A loop cysteine, the first of a CxxC motif, is the landmark of this site on a thioredoxin-like fold domain-containing protein from unclassified Candidatus Peregrinibacteria. The binder is a 126-residue nanobody, numbered sequentially rather than by an antibody scheme. Every structure, gain, loss and tie described here is a computational estimate, not a measurement.

Target sequence: MTTFEVISADCPLCRTTLKTLRSAIEKRGCGCKVVEHRCQGDECCEPAKSHDVKAVPTVIRDGKTVHVGKLTQQEAEALLPSR

Starting nanobody: QVQLVESGGGLVQAGGSLRLSCAASGRTDSIYTMGWFRQAPGKEREIVGAIWTYSGRTYYADSVRGRVTISRDYAQNTVYLQMNSLKPEDTAVYYCAASALRLLRPGLTARLFKYWGQGTQVTVSS

The predicted pose of the binder on its target:
Amino acid sequence: MTTFEVISADCPLCRTTLKTLRSAIEKRGCGCKVVEHRCQGDECCEPAKSHDVKAVPTVIRDGKTVHVGKLTQQEAEALLPSR
Amino acid sequence: QVQLVESGGGLVQAGGSLRLSCAASGRTDSIYTMGWFRQAPGKEREIVGAIWTYSGRTYYADSVRGRVTISRDYAQNTVYLQMNSLKPEDTAVYYCAASALRLLRPGLTARLFKYWGQGTQVTVSS
């Protein structure tokens, strides 16, 4: 089972990225998990520090950073495991 | 594509004040962090401060804390750097910078900013 962790903050870019990733997962039907770690304001939170994340949103798949910044539908689909 | 143009630099006596402007154009709705950097002769480019465009929160480097203010005019897509109590060591080329990412601190370095202005010279005489 694939687990995505999304390092985020309360901002439109982060909300869109989560929505897009979840939409791709639903369309694929992969049973992937999505865990959101929300930092407060402009400071690093503990999950951001542990993954050396300097910007949000950042998508981590199975412990490894796979995307930083705006996520398109096509990019989200490419992050999913093979069928 | 975002273009940034700085203005307002010049010569000022120590203890004086100066306001720099950064006019942004293009796809400015995609910009989540803006910053001011400076580079003195023979030194590396260093952050002066930043503003997060959606929250309005600001950050200032210790070397200028209490002497500068960053503000934004949303209608004109312009960010300002108000500098007070200027010292000769504030002499530098000042750059406006922008990122399409919502940056986290600490660790605001130049490499995290994609878009840059051409710079404006500030010279503070003793």

Each candidate edits the working design, the best nanobody so far.

## Candidate 1: Y32M

Y32M replaces a CDR1 tyrosine that rests on the target's helical L13. Think of it as a neutral edit for predicted binding. M32 finds no steady partner, while binder Y54 picks up target C11, so the ring at 32 seems dispensable. The working design stays unchanged.

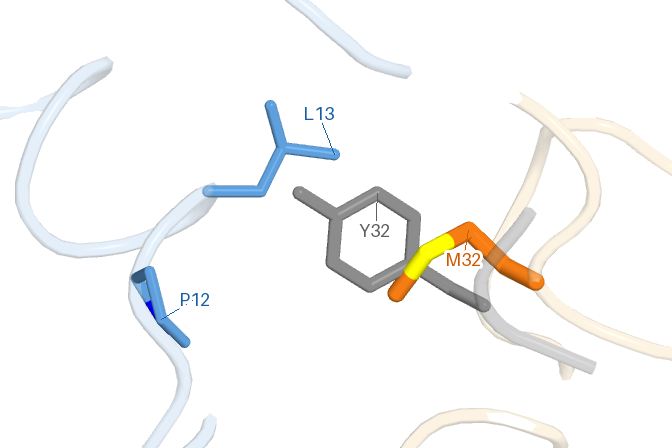
Y32M near target P12 and L13, with the old side chain gray, the new one orange and target residues blue. These views use one predicted model apiece and draw its polar contacts as dashes; the discussion ignores those that don't recur across predictions.

## Candidate 2: Y32F and L104F

Y32F removes the hydroxyl from that tyrosine. L104F enlarges a CDR3 leucine that sits among target D42, C44, K54 and V56 and shares a backbone hydrogen bond with K54. Versus the working design, the prediction is weaker. No reliable pose emerges; crowding at 104 is plausible, but neither edit is isolated.

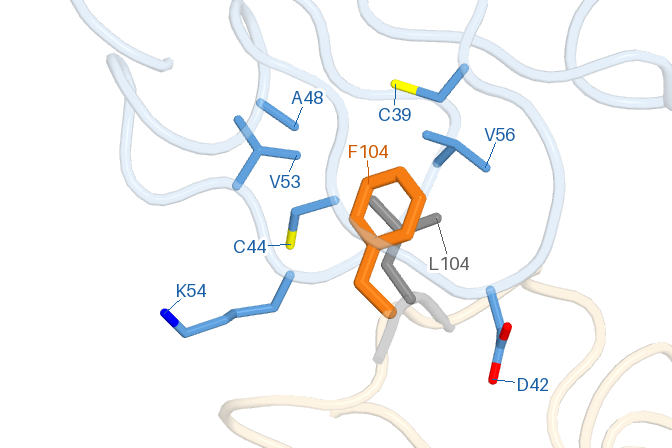
L104F among target C39, D42, C44, V53, K54 and V56.

## Candidate 3: Y32E and Y54M

Y32E and Y54M, the latter in CDR2, replace the tyrosines on target L13 and P12, respectively. The pair is neutral for predicted binding and is not kept. E32 only grazes target C11 and P12, while M54 still covers P12, perhaps supplying enough nonpolar surface in this setting.

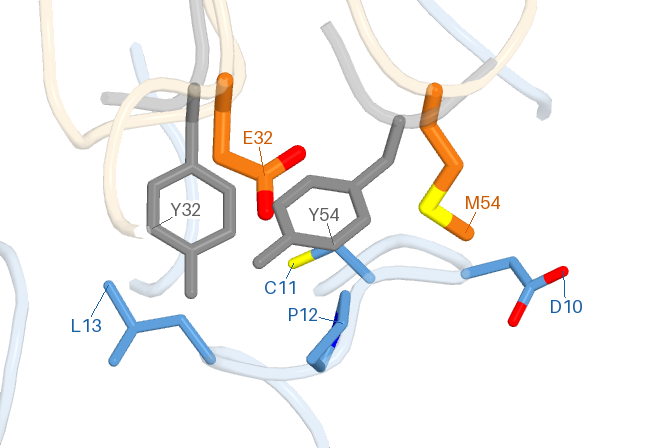
Y54M and Y32E beside target D10, C11, P12 and L13.

## Candidate 4: R105T

R105T removes a CDR3 arginine that forms salt bridges with target D42 and E43 and backbone hydrogen bonds with D42 and C44. The binder is expected to bind just as before, and R105 stays. Threonine preserves the backbone bonds and adds a hydrogen bond to the D42 backbone, while binder R102 now bridges to D42. These gains may offset the lost salt bridges.

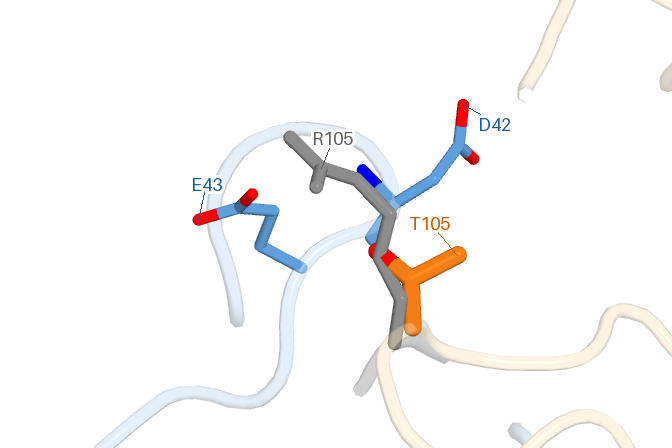
R105T beside target D42 and E43.

## Candidate 5: Y32E and A100D

Y32E and A100D put acids in place of the tyrosine on target L13 and a CDR3 alanine that grazes it. Following these edits, the target is predicted to be bound better, and both enter the working design. E32 lies against L13, D100 has no steady partner, and binder Y54 gains target C11. The contacts do not clearly explain the gain.

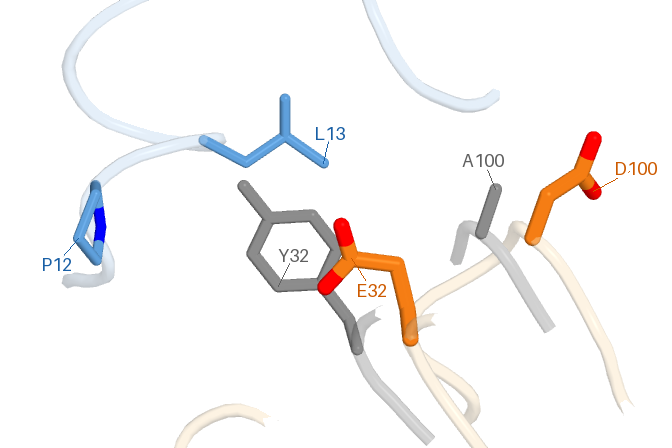
Y32E and A100D near target P12 and L13.

## Candidate 6: Y54P and L104V

Y54P replaces the ring on target C11 and P12, and L104V shortens the leucine between the target's D42 and K54 loops. The binder bearing both underperforms the working design in the prediction. P54 loses steady contact, and V104 makes backbone bonds but nestles only against target K54 and V56. Lost packing at either position could be responsible.

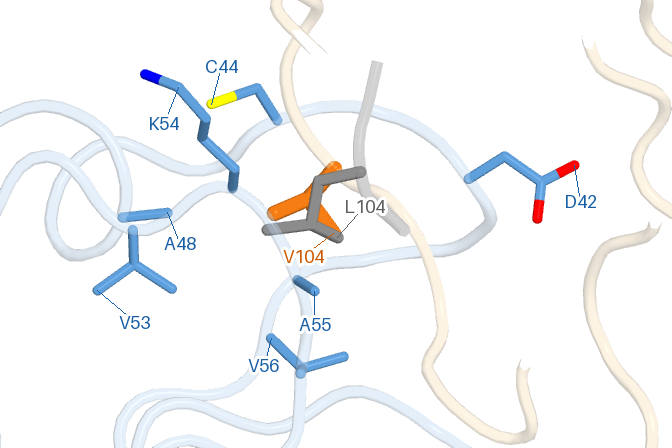
L104V among target D42, C44, V53, K54, A55 and V56.

## Candidate 7: L101P and R105L

L101P changes the CDR3 leucine on target A55 and V68, and R105L replaces the arginine against target D42 and E43. Think of the pair as a predicted downgrade. P101 keeps its partners and adds target G69, whereas L105 retains only backbone bonds. Leucine may suit the acidic loop poorly, or proline may strain CDR3.

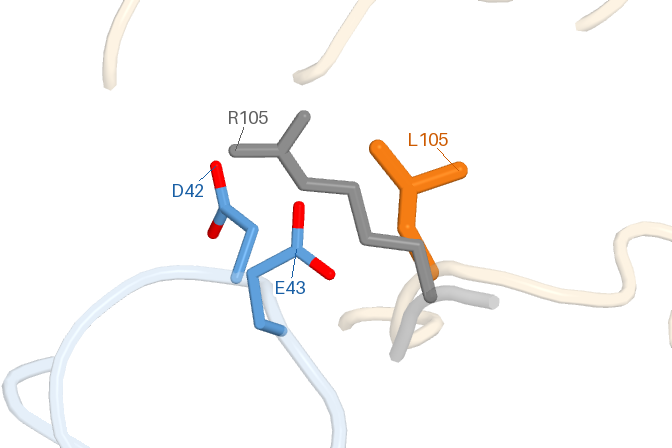
R105L beside target D42 and E43.

## Candidate 8: Y54D and S55R

Y54D removes the ring on target C11 and P12, and S55R lengthens a neighbor with no steady contact. Against the working design, computed binding is equivalent, so neither is kept. D54 only brushes the target, but R55 forms a salt bridge with target D10, possibly repaying the lost packing.

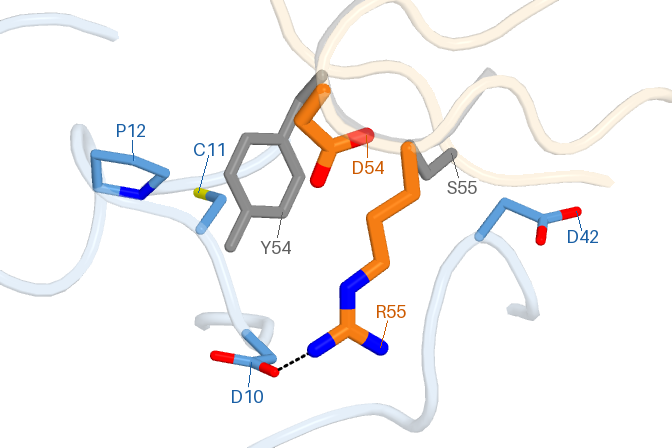
Y54D and S55R near target D10, C11, P12 and D42.

## Candidate 9: E32F and L103Y

E32F replaces the glutamate on target L13, and L103Y enlarges a CDR3 leucine that skims target D42, K54 and A55. Together they are highly unfavorable for predicted binding. There is no dependable pose to explain why. Both candidates carrying F32 lose ground, though each has another edit.

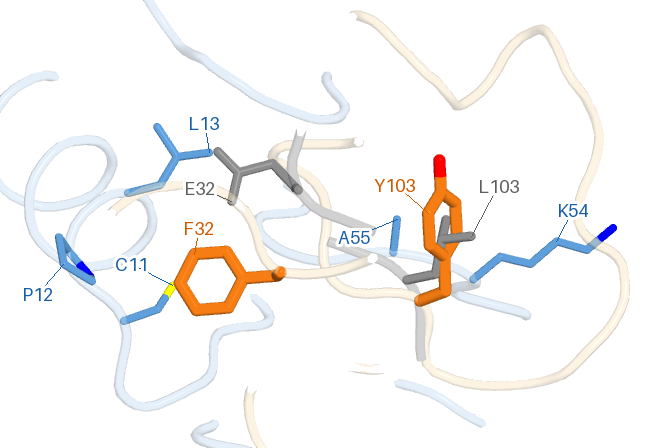
L103Y and E32F with target C11, P12, L13, K54 and A55.

## Candidate 10: Y54T and R105G

Y54T shrinks the residue on target C11 and P12, and R105G deletes the side chain against target D42 and E43. With both, the binder is expected to bind less avidly. T54 has no steady contact, and G105 keeps just its backbone bond to D42. Lost side-chain contacts and a looser CDR3 are likely contributors.

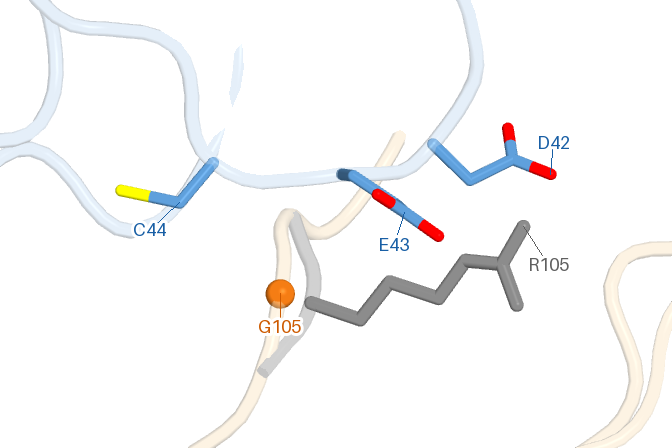
R105G beside target D42, E43 and C44.

## Candidate 11: L103I

L103I moves the branch point of the leucine skimming target D42, K54 and A55. Following this edit, the target is predicted to be bound about as well, and L103 stays. I103 remains at the margin, which may explain the tolerance, although binder L104 and R105 lose contacts with target C44.

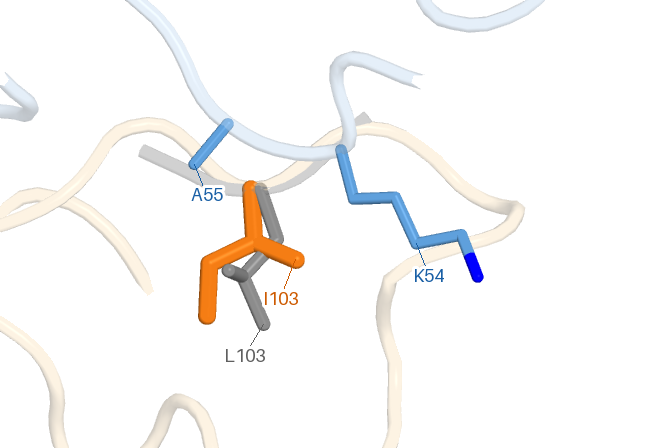
L103I near target K54 and A55.

## Candidate 12: L104Y and L112I

L104Y enlarges the leucine enclosed by target D42, C44 and V53 through V56, and L112I reshapes a CDR3 contact with target K54. The binder bearing both falls far below the working design in predicted binding. Its pose is uncertain, as with F104, suggesting without proving that a ring is too bulky at 104.

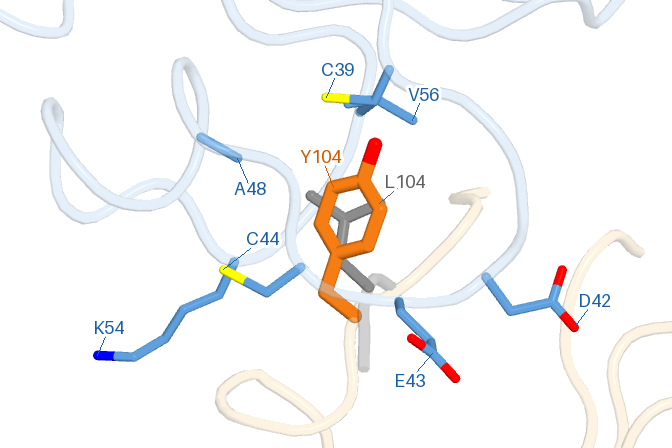
L104Y among target C39, D42, C44, K54 and V56.

## Candidate 13: L112Y

L112Y puts a ring in place of the leucine on target K54. Think of it as a large upgrade to predicted binding; it joins the working design. Y112 still lies on K54, and binder P106 now settles against target C44 and K54, although binder R105 loses its bonds to E43 and C44. An aromatic face probably suits the lysine's long hydrocarbon stem and positive tip.

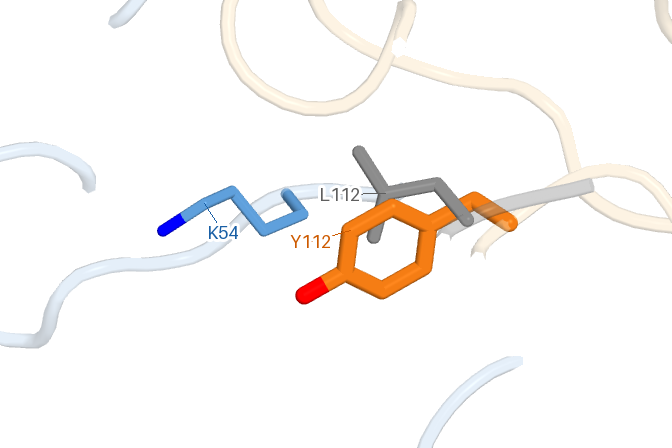
L112Y beside target K54.

## Candidate 14: Y59N and P106Q

Y59N changes a CDR2 tyrosine grazing target D42, and P106Q replaces the proline on target C44 and K54. Compared with the working design, modelled binding is weaker. N59 has no steady contact. Q106 keeps the proline's partners and bonds to the target V53 backbone, but binder R105 loses its packing and salt bridge with D42. Proline's rigidity may help position CDR3.

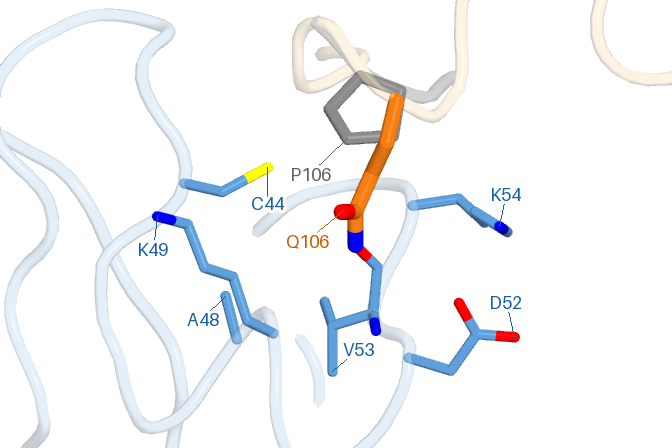
P106Q near target C44, V53 and K54.

## Candidate 15: Y59G and Y112N

Y59G removes the ring grazing target D42, and Y112N removes the one on target K54. The pair is unfavorable for predicted binding. G59 makes no steady contact and N112 scarcely reaches K54. Uncovering the lysine is a likely cost, though losing Y59 may also matter.

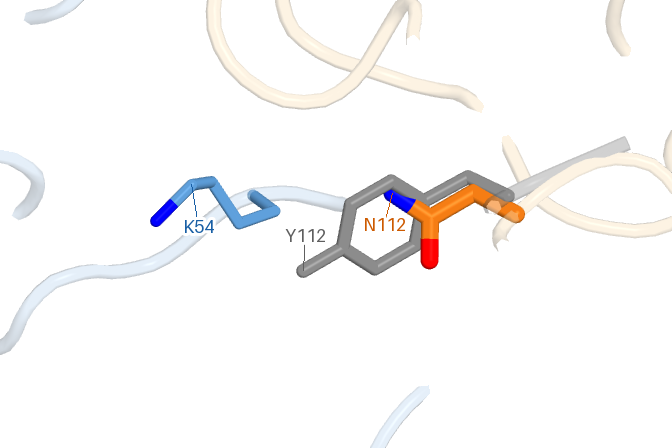
Y112N beside target K54.

## Candidate 16: S30D and R102Y

S30D changes a CDR1 serine with no steady partner. R102Y replaces a CDR3 arginine that leans on target V56 and hydrogen-bonds to the G41 and V56 backbones. With both, the binder is expected to bind more avidly, and it becomes the working design. Y102 preserves those bonds and fits against target A9, C11, G41 and V56, while D30 brushes target K70. The ring's fuller packing is a plausible reason, but the edits are not tested separately.

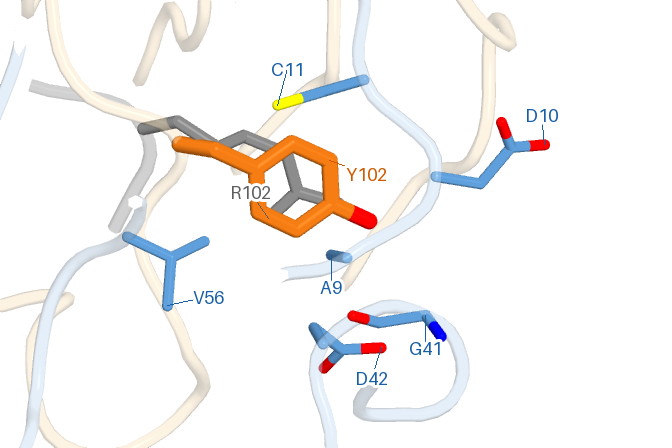
R102Y among target A9, C11, G41, D42 and V56.

## Candidate 17: Y102H and F113Y

Y102H shrinks the ring among target A9, C11, G41 and V56, and F113Y alters a CDR3 residue without steady contact. Following these edits, the target is predicted to be bound far worse. H102 gives up C11 and G41 and bonds to the target D42 backbone instead; Y113 still has no steady partner. Histidine may be too short to fill this space as tyrosine does.

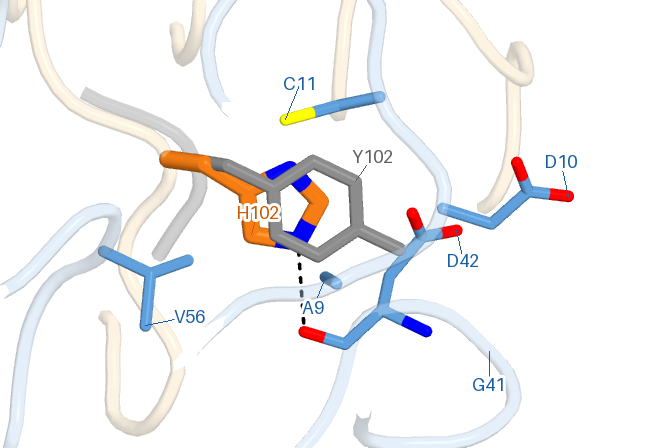
Y102H among target A9, C11, G41, D42 and V56.

## Candidate 18: Y54L

Y54L replaces the tyrosine on target P12. The binder bearing it is computed to underperform the working design. L54 still meets P12, but binder R57, L103 and L104 lose contact with target G41, A55 and C39, respectively. Since methionine is tolerated in an earlier pairing, the cause may be a shift in seating rather than a strict need for a ring.

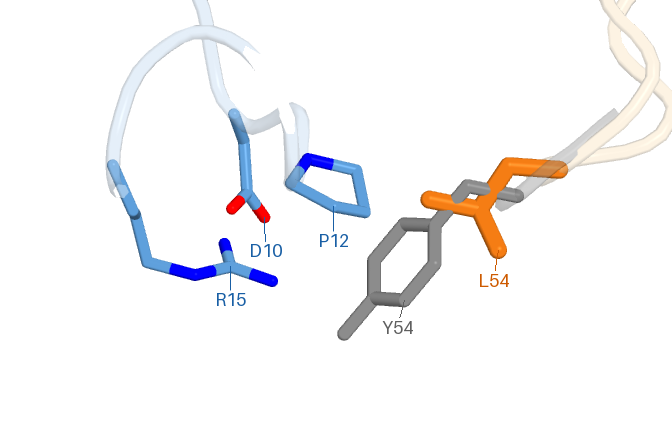
Y54L near target D10, P12 and R15.

## Candidate 19: R105S and G107M

R105S removes the salt bridge to target D42, and G107M adds a side chain to a CDR3 glycine grazing target K54. Think of the pair as a large predicted downgrade. S105 loses even the backbone bond to D42, M107 finds no steady partner, and binder L104 and P106 release D42 and K54, respectively. CDR3 probably changes shape, and a new salt bridge from binder D30 to target K70 does not compensate.

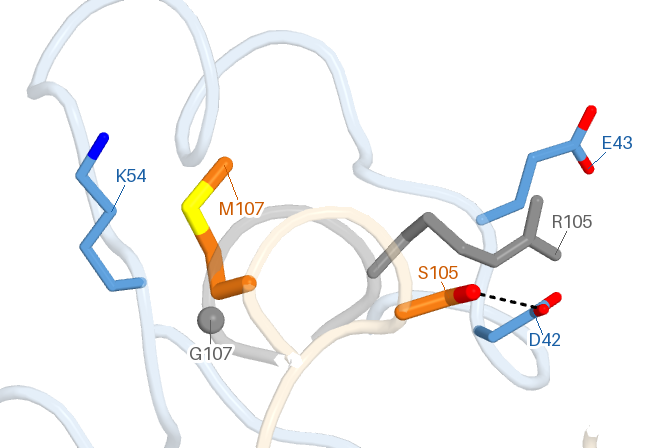
R105S and G107M near target D42, E43 and K54.

## The resulting design

Candidate 16 is the overall best. It carries S30D, Y32E, A100D, R102Y and L112Y, and is predicted to bind far better than the starting nanobody.

Final sequence: QVQLVESGGGLVQAGGSLRLSCAASGRTDDIETMGWFRQAPGKEREIVGAIWTYSGRTYYADSVRGRVTISRDYAQNTVYLQMNSLKPEDTAVYYCAASDLYLLRPGLTARYFKYWGQGTQVTVSS

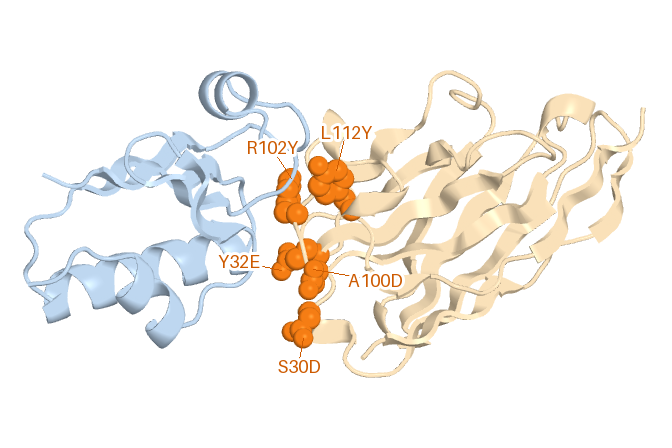
The whole final complex, with the target pale blue, the binder pale orange and side chains that differ from the start as orange spheres.

## What this target wants

The predictions favor an interface carried by CDR3, with backbone hydrogen bonds from binder positions 102, 104 and 105 to target V56, K54 and D42, respectively. Tyrosine at 112, against target K54, is the only improvement traced to a single edit. They also favor leucine at 104 between the target's loops, tyrosine at 102 beside target C11, a nonpolar residue at 101 and proline at 106. At 105, arginine suits the acidic loop, and threonine matches it in the starting design.

Outside CDR3, the predictions favor keeping Y54 on target P12; binder W52 and R57 also make contact but are never varied. Acids at binder positions 30, 32 and 100 belong to favored pairs, though their individual value is unknown.

The predictions argue against leucine at 54. With less certainty, because these edits come in pairs, they also disfavor rings or valine at 104, histidine at 102, phenylalanine at 32, tyrosine at 103, proline or threonine at 54, asparagine at 112, and changes likely to loosen or reshape CDR3 from 105 to 107.